Substitutions in a minibinder against a methyl-accepting chemotaxis protein

The target is a methyl-accepting chemotaxis protein from Thermosynechococcus vestitus, possibly a single domain of it.

Target sequence: MGGSHHHHHHGMASMTGGQQMGRDLYDDDDKDHMAAVQLSELRDRQAIFETLVAKGRELLACDRVIVYAFDDNYVGTVVAESVAEGWPQARDQVIEDPCFREHWVEAYRQGRIQATTDIFKAGLTECHLNQLRPLKVRANLVVPMVIDDQLFGLLIAHQCSEPRQWQEIEIDQFSELASTGSLVLERLHFLEQTIA

Starting minibinder sequence: MKRKYFKDNEDSSRSISELLERLMEKFWRQIDNLPDENQIEFARFFLELFIEFLEKLRDSDDSEEREEIFDKYTEKLREKYEKLKKK

Backbone model:
């Protein structure tokens, strides 16, 4: 059961039965212990995400790197960001991607990489442009974070200052970082808990 | 030193992908032996080291050089592990 959110009305902690937090039938001491454990695990997971975005931005020498993580309903949240001074923060903006449908999820789950030199010349839908325009994105590189054929998020790089042709070696390196980060998170059991 | 390189090159046993897997295996064995509070620091160190390792492997010219890089980075990982094991 959740911290501050009611679980039925916002891209929410699980709507599934049984496990919903039947905790309202339990002792207050049990709830306090579980909350403390969950907070510690969230802090530890966040530290890994923060390392991924910081190293990713150094690796590419770009303007922003974010982790966009999915819940069980594939509602995405920016859970970490490294952004160069002067560019808008993704965390300060509502990022809902209604364009990220099940068929796009399947493509990324299978390893799709999206490398876009200039978002204004790539034939993107207005849906995608409306997501990127507030962040002043010019070039976009999206690689999947996949473990055992499960997509739990995207590692995303932006160039904001100018269009940018992503080189094959840059794409390979960024993808390796995403894969390695995903394996680290899985090994530490951070992927088994929905980000909420 | 063409003789050694020639034999190793034909085997192709030290591909970049194989060396990445070997470093990851060493990381897994080491992190399992650390207290929970030190595992996060070790994991962050590993991710930083991994990027350097990847860049060095991509810049390398042959399998002997890549194995030397692997040995160097394995030692860096071991040194950090020993420091955290003692904390």

Every structure and every verdict on binding here comes from prediction rather than measurement.

The first variant, I40K, ranks lower than the starting design, which remains the incumbent. Ile40, on the binder's second helix, rests against target Asp44, Leu188 and Phe190. The lysine variant cannot be placed reliably, but a charge plausibly suits the leucine and phenylalanine less well than isoleucine does.

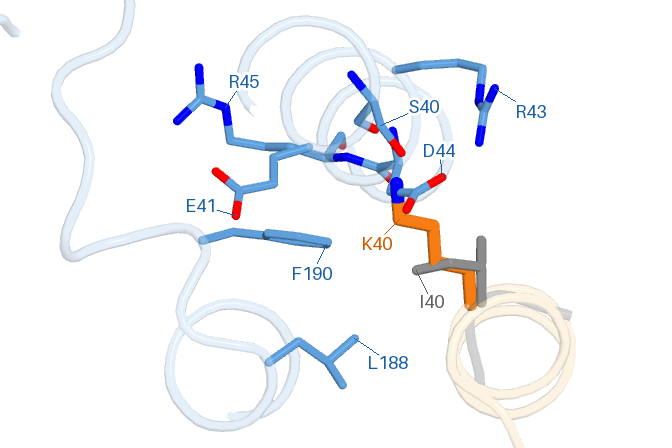
I40K overlaid on the earlier pose near target Asp44, Leu188 and Phe190, with the old side chain gray, the new one orange and target residues blue. Throughout, dashed lines are the polar contacts of just the one model drawn; the text goes by what most predictions agree on, which may be fewer bonds.

With L54Q, computed binding goes up, and the variant becomes the incumbent. Leu54 of the second helix lies against target Gln173, whereas the glutamine hydrogen-bonds to target Glu176. The binder shifts, and its Phe50 loses contact with that glutamate. An amide appears to match this polar stretch better than a hydrocarbon.

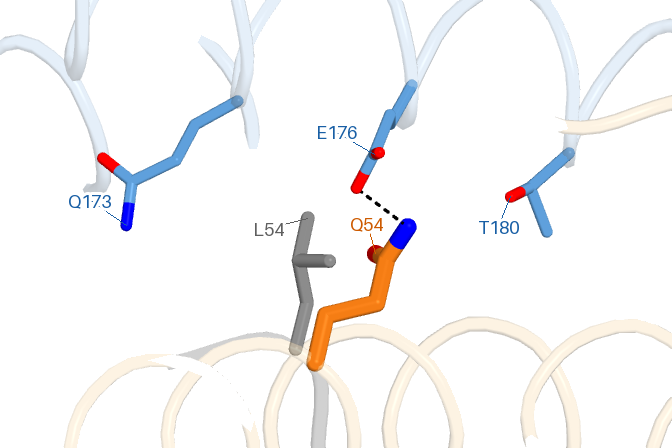
L54Q with target Gln173, Glu176 and Thr180.

E10D leaves the ranking about the same and is not kept. Neither acid makes a lasting target contact from this binder loop, so shortening the side chain probably matters little.

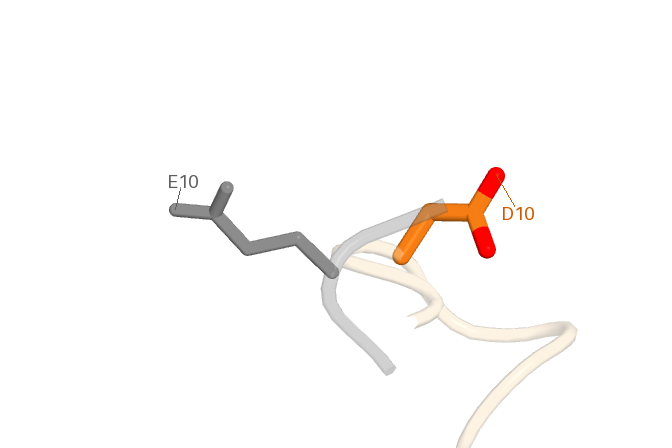
E10D, with the old binder overlaid on the new pose and no target residue near enough to draw.

The predicted effect of D32N is strongly negative, and the incumbent stands. Asp32, on the binder's first helix, forms a salt bridge with target Arg187; with asparagine, no dependable binding arrangement emerges. Because the two side chains are nearly the same size, the negative charge is probably what matters.

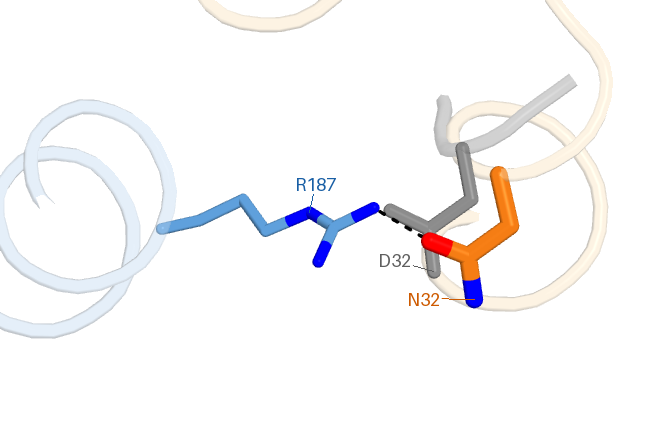
D32N with target Arg187.

I51V/R58E ranks higher, and both substitutions in the second helix are carried forward. Binder Ile51 touches target Lys55 and Leu177, while valine touches Lys55 and Leu59. Binder Arg58 meets target Ile169 and Gln173 and forms salt bridges with Asp172 and Glu176; glutamate retains only Ile169. As the pose shifts, binder Trp28, Phe50 and Gln54 gain target Val184, Glu176 and Gln173, respectively, while binder Met24 and Phe46 lose target Leu183 and Val184. The new seating may outweigh the lost salt bridges, though neither substitution can be credited alone.

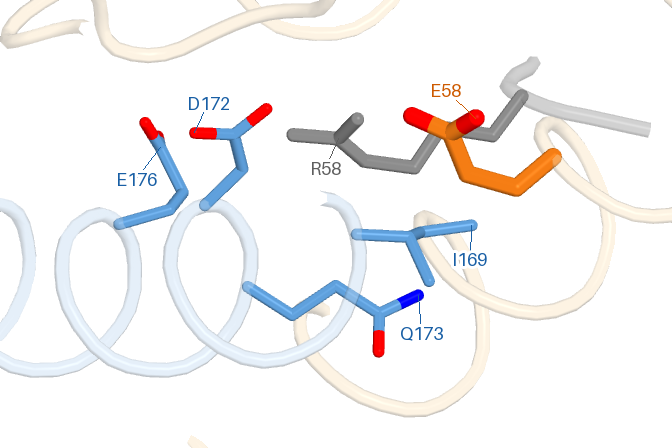
R58E with target Ile169, Asp172, Gln173 and Glu176.

Computed binding goes up with F50K, which joins the incumbent. Phe50 of the second helix lies against target Glu176 and Thr180. Lysine forms a salt bridge with the former and a hydrogen bond with the latter, although binder Leu47 loses target Val184. The amino group seems to give these polar residues a partner that the aromatic ring cannot provide.

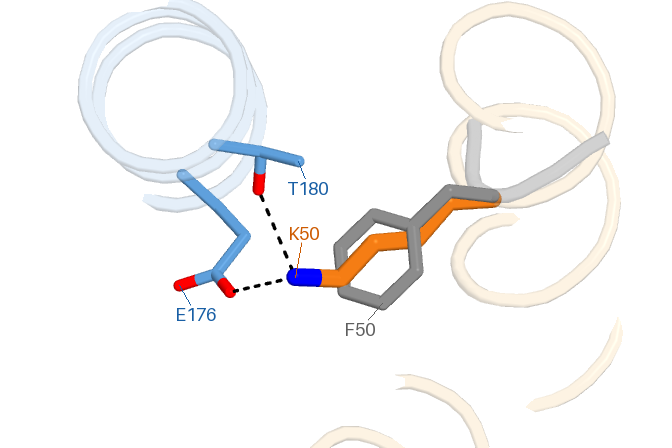
F50K with target Glu176 and Thr180.

R44F ranks far lower and is set aside. Arg44, on the binder's second helix, leans on target Ala47 and hydrogen-bonds to target Thr51. The variant's placement is uncertain, but phenylalanine cannot make that bond, and its rigid ring may fit poorly where a flexible chain lay.

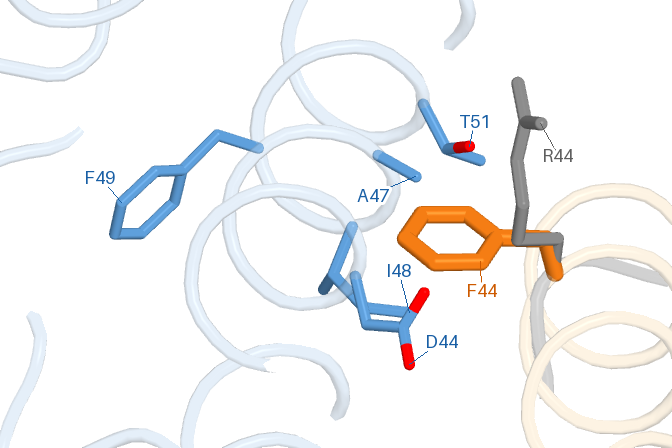
R44F overlaid on the earlier pose, with target Ala47, Ile48 and Thr51.

For M24Y/R44E, computed binding goes down sharply, leaving the incumbent unchanged. Met24 of the binder's first helix normally contacts target Thr180, and binder Arg44 bonds to target Thr51. No trustworthy pose shows what the replacements do. Tyrosine's bulk, the loss of arginine's reach and hydrogen-bond donors, or both could be responsible.

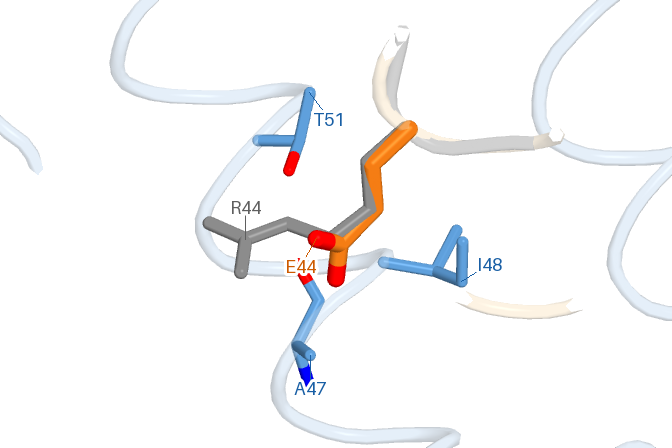
R44E overlaid on the earlier pose, with target Ala47, Ile48 and Thr51.

W28K/E55D has a large negative predicted effect and is not retained. Trp28 of the first helix covers target Leu183, Val184 and Arg187, whereas lysine misses Val184. On the second helix, Glu55 contacts target Leu59, but aspartate only grazes target Gln173. Binder Leu20, Met24 and Ala43 gain contacts, while binder Leu47 and Val51 lose target Leu52 and Leu59. Replacing a broad ring with a positive charge beside an arginine is a likely cost, although the pair does not isolate it.

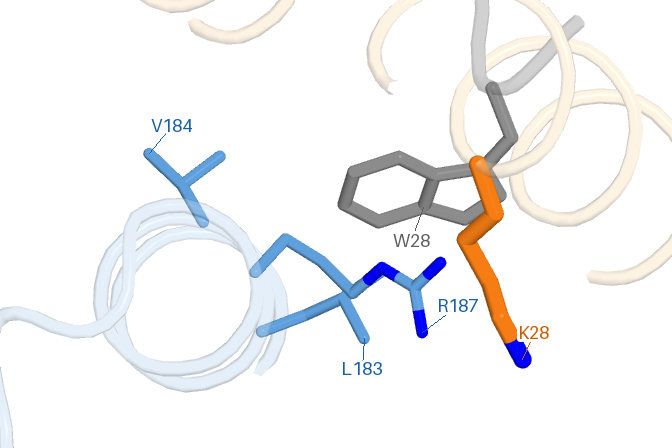
W28K with target Leu183, Val184 and Arg187.

The variant E48N/E55G ranks far below the incumbent and is discarded. Glu48 of the second helix lies against target Lys55; asparagine merely brushes that lysine and target Thr51. Glycine at binder position 55 gives up target Leu59. Binder Ser17 gains a hydrogen bond to target Glu176, but binder Phe27, Trp28 and Leu47 lose hydrophobic contacts. Removing an acid near the lysine may hurt, as may glycine's tendency to loosen a helix.

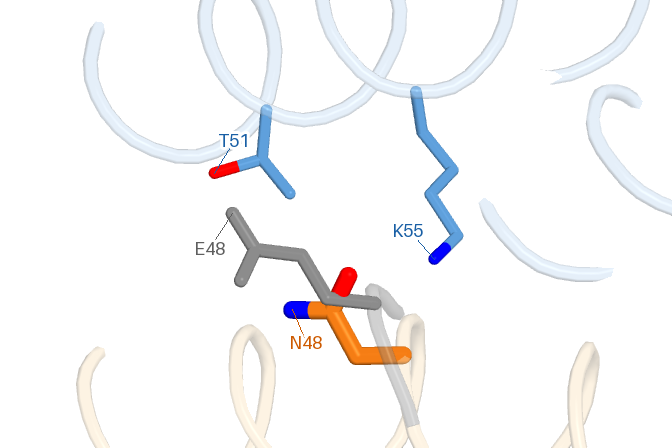
E48N with target Thr51 and Lys55.

The predicted effect of L47I/E55Q is positive, making this variant the incumbent. Leu47 of the second helix contacts target Ile48, Thr51, Leu52 and Thr180; isoleucine keeps the first two and exchanges the others for Val184. Binder Gln55 only skims target Leu59 and Gln173, and binder Val51 also leaves that leucine. Isoleucine's branching may fit this largely nonpolar surface better, but the contacts show no obvious gain, and removing the charge at position 55 could also contribute.

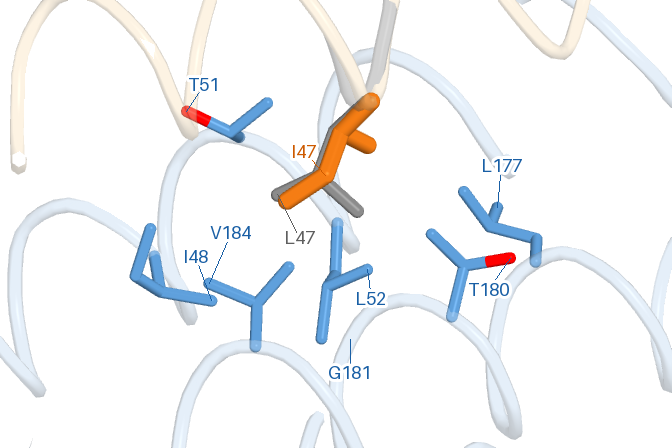
L47I with target Ile48, Thr51, Leu52, Thr180 and Val184.

Computed binding is essentially unchanged by E21K, so the incumbent keeps its glutamate. Neither side chain engages the target consistently from this site on the first helix, which probably explains why reversing the charge is tolerated.

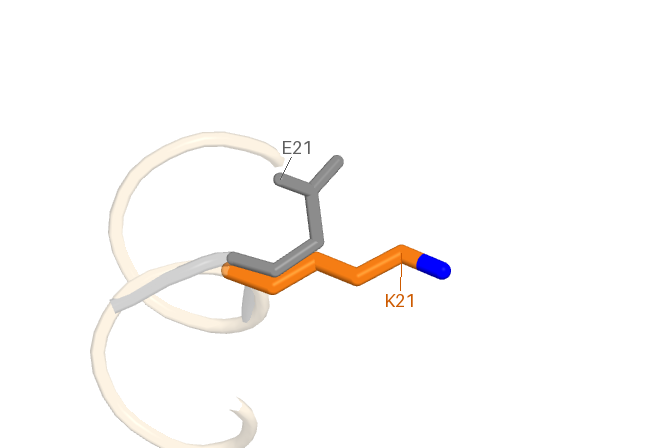
E21K, with no target residue near enough to draw.

I40K/E58L ranks lower and is not adopted. Binder Ile40 contacts target Asp44 and Leu188; lysine makes a salt bridge with the aspartate but leaves the leucine. Binder Glu58, which in the incumbent touches target Ile169 and hydrogen-bonds to target Gln173, gives way to a leucine that simply rests on the glutamine. The new salt bridge, along with a contact between binder Arg44 and target Ile48, apparently fails to repay these losses.

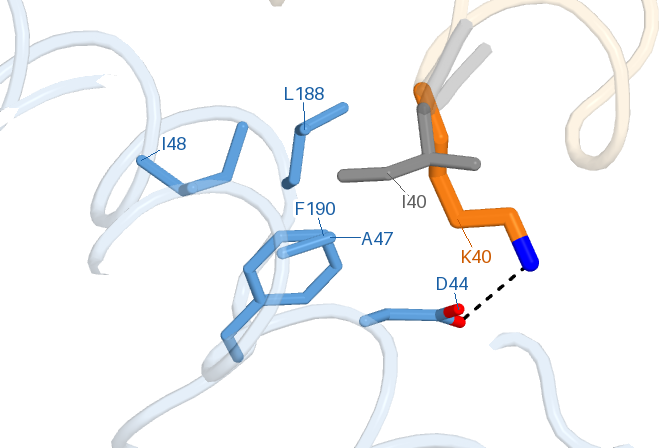
I40K with target Asp44, Leu188 and Phe190.

With L20Q/M24R, computed binding goes down steeply, and the incumbent stays. On the first helix, Leu20 lies against target Glu176, which glutamine scarcely reaches, and Met24 contacts target Thr180, whereas arginine meets Leu183. Binder Ile47 and Val51 gain contacts, but binder Arg44, Lys50 and Gln54 lose packing against target Ala47, Glu176 and Gln173, respectively. The two nonpolar side chains may help seat both helices, though their separate roles are unresolved.

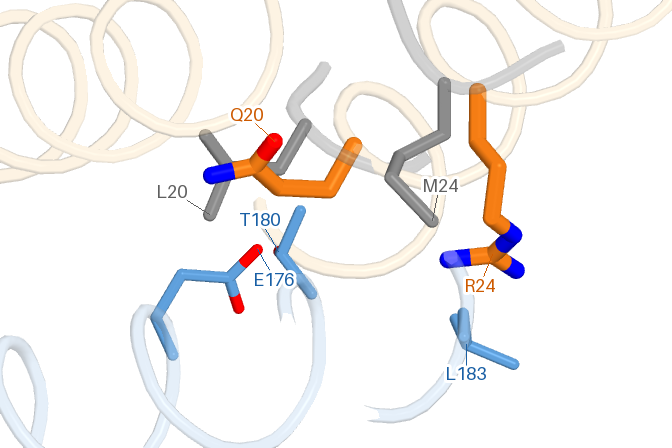
L20Q/M24R with target Glu176, Thr180 and Leu183.

S17N/I31V has a negative predicted effect and is dropped. Both sites are on the binder's first helix. Position 17 has no persistent target contact with either residue, while Ile31 lightly touches target Leu188 and Leu191 and valine does not. So small a difference in contacts does not readily explain the result.

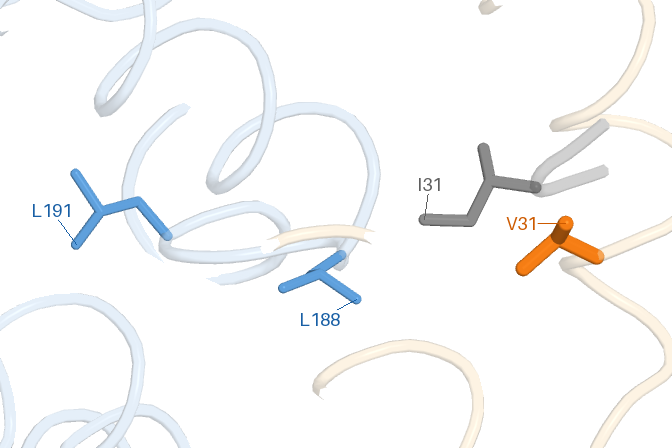
I31V with target Leu188 and Leu191.

I40K/I47L ranks far lower, and neither substitution is kept. Binder Lys40 again trades contact with target Leu188 for a salt bridge to target Asp44. Binder Leu47 recovers target Leu52 and Thr180 but loses Val184. Every variant with Lys40 ranks lower, suggesting a preference for a nonpolar residue there. The larger fall here is consistent with isoleucine being preferable at position 47, although that substitution is never tested alone.

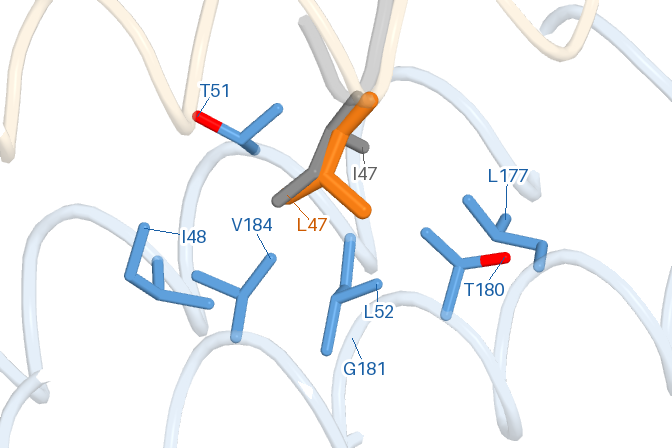
I47L with target Ile48, Thr51, Leu52, Thr180 and Val184.

The best design overall carries L47I/F50K/I51V/L54Q/E55Q/R58E. It ranks far higher than the starting design, and its interface is predicted with confidence.

Final sequence: MKRKYFKDNEDSSRSISELLERLMEKFWRQIDNLPDENQIEFARFFIELKVEFQQKLEDSDDSEEREEIFDKYTEKLREKYEKLKKK

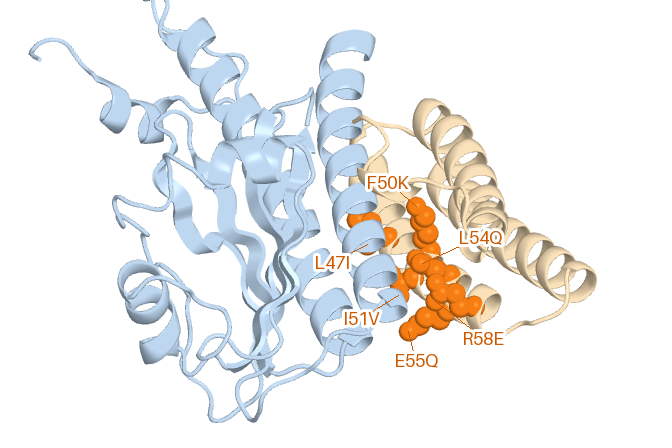
The whole final complex, with the target pale blue, the binder pale orange and side chains that differ from the start as orange spheres.

Against this target, the predictions favor nonpolar packing bordered by well-matched polar groups. On the binder's first helix, Met24 covers target Thr180, aromatic Phe27 covers target Val184, and Trp28 spans target Leu183 and Arg187, with Leu20 alongside. On the second, the branched nonpolar residues Ile40, Ile47 and Val51 meet, respectively, target Leu188, the target patch of Ile48, Thr51 and Val184, and target Lys55.

Among the polar positions, single substitutions give the clearest guidance. The predictions favor an acid at binder position 32 for target Arg187, a long hydrogen-bond donor at 44 for target Thr51, lysine at 50 for target Glu176 and Thr180, and glutamine at 54 beside target Gln173 and Glu176. Glutamates at binder positions 48 and 58, facing target Lys55 and Gln173, have support only from paired substitutions.

The predictions disfavor neutralizing binder Asp32, replacing binder Arg44 with phenylalanine, and placing lysine at position 40, even when it forms a salt bridge. Less certainly, because the substitutions come in pairs, they also advise against an acid at binder position 44, polar or charged replacements at 20, 24 and 28, and aspartate or glycine at 55.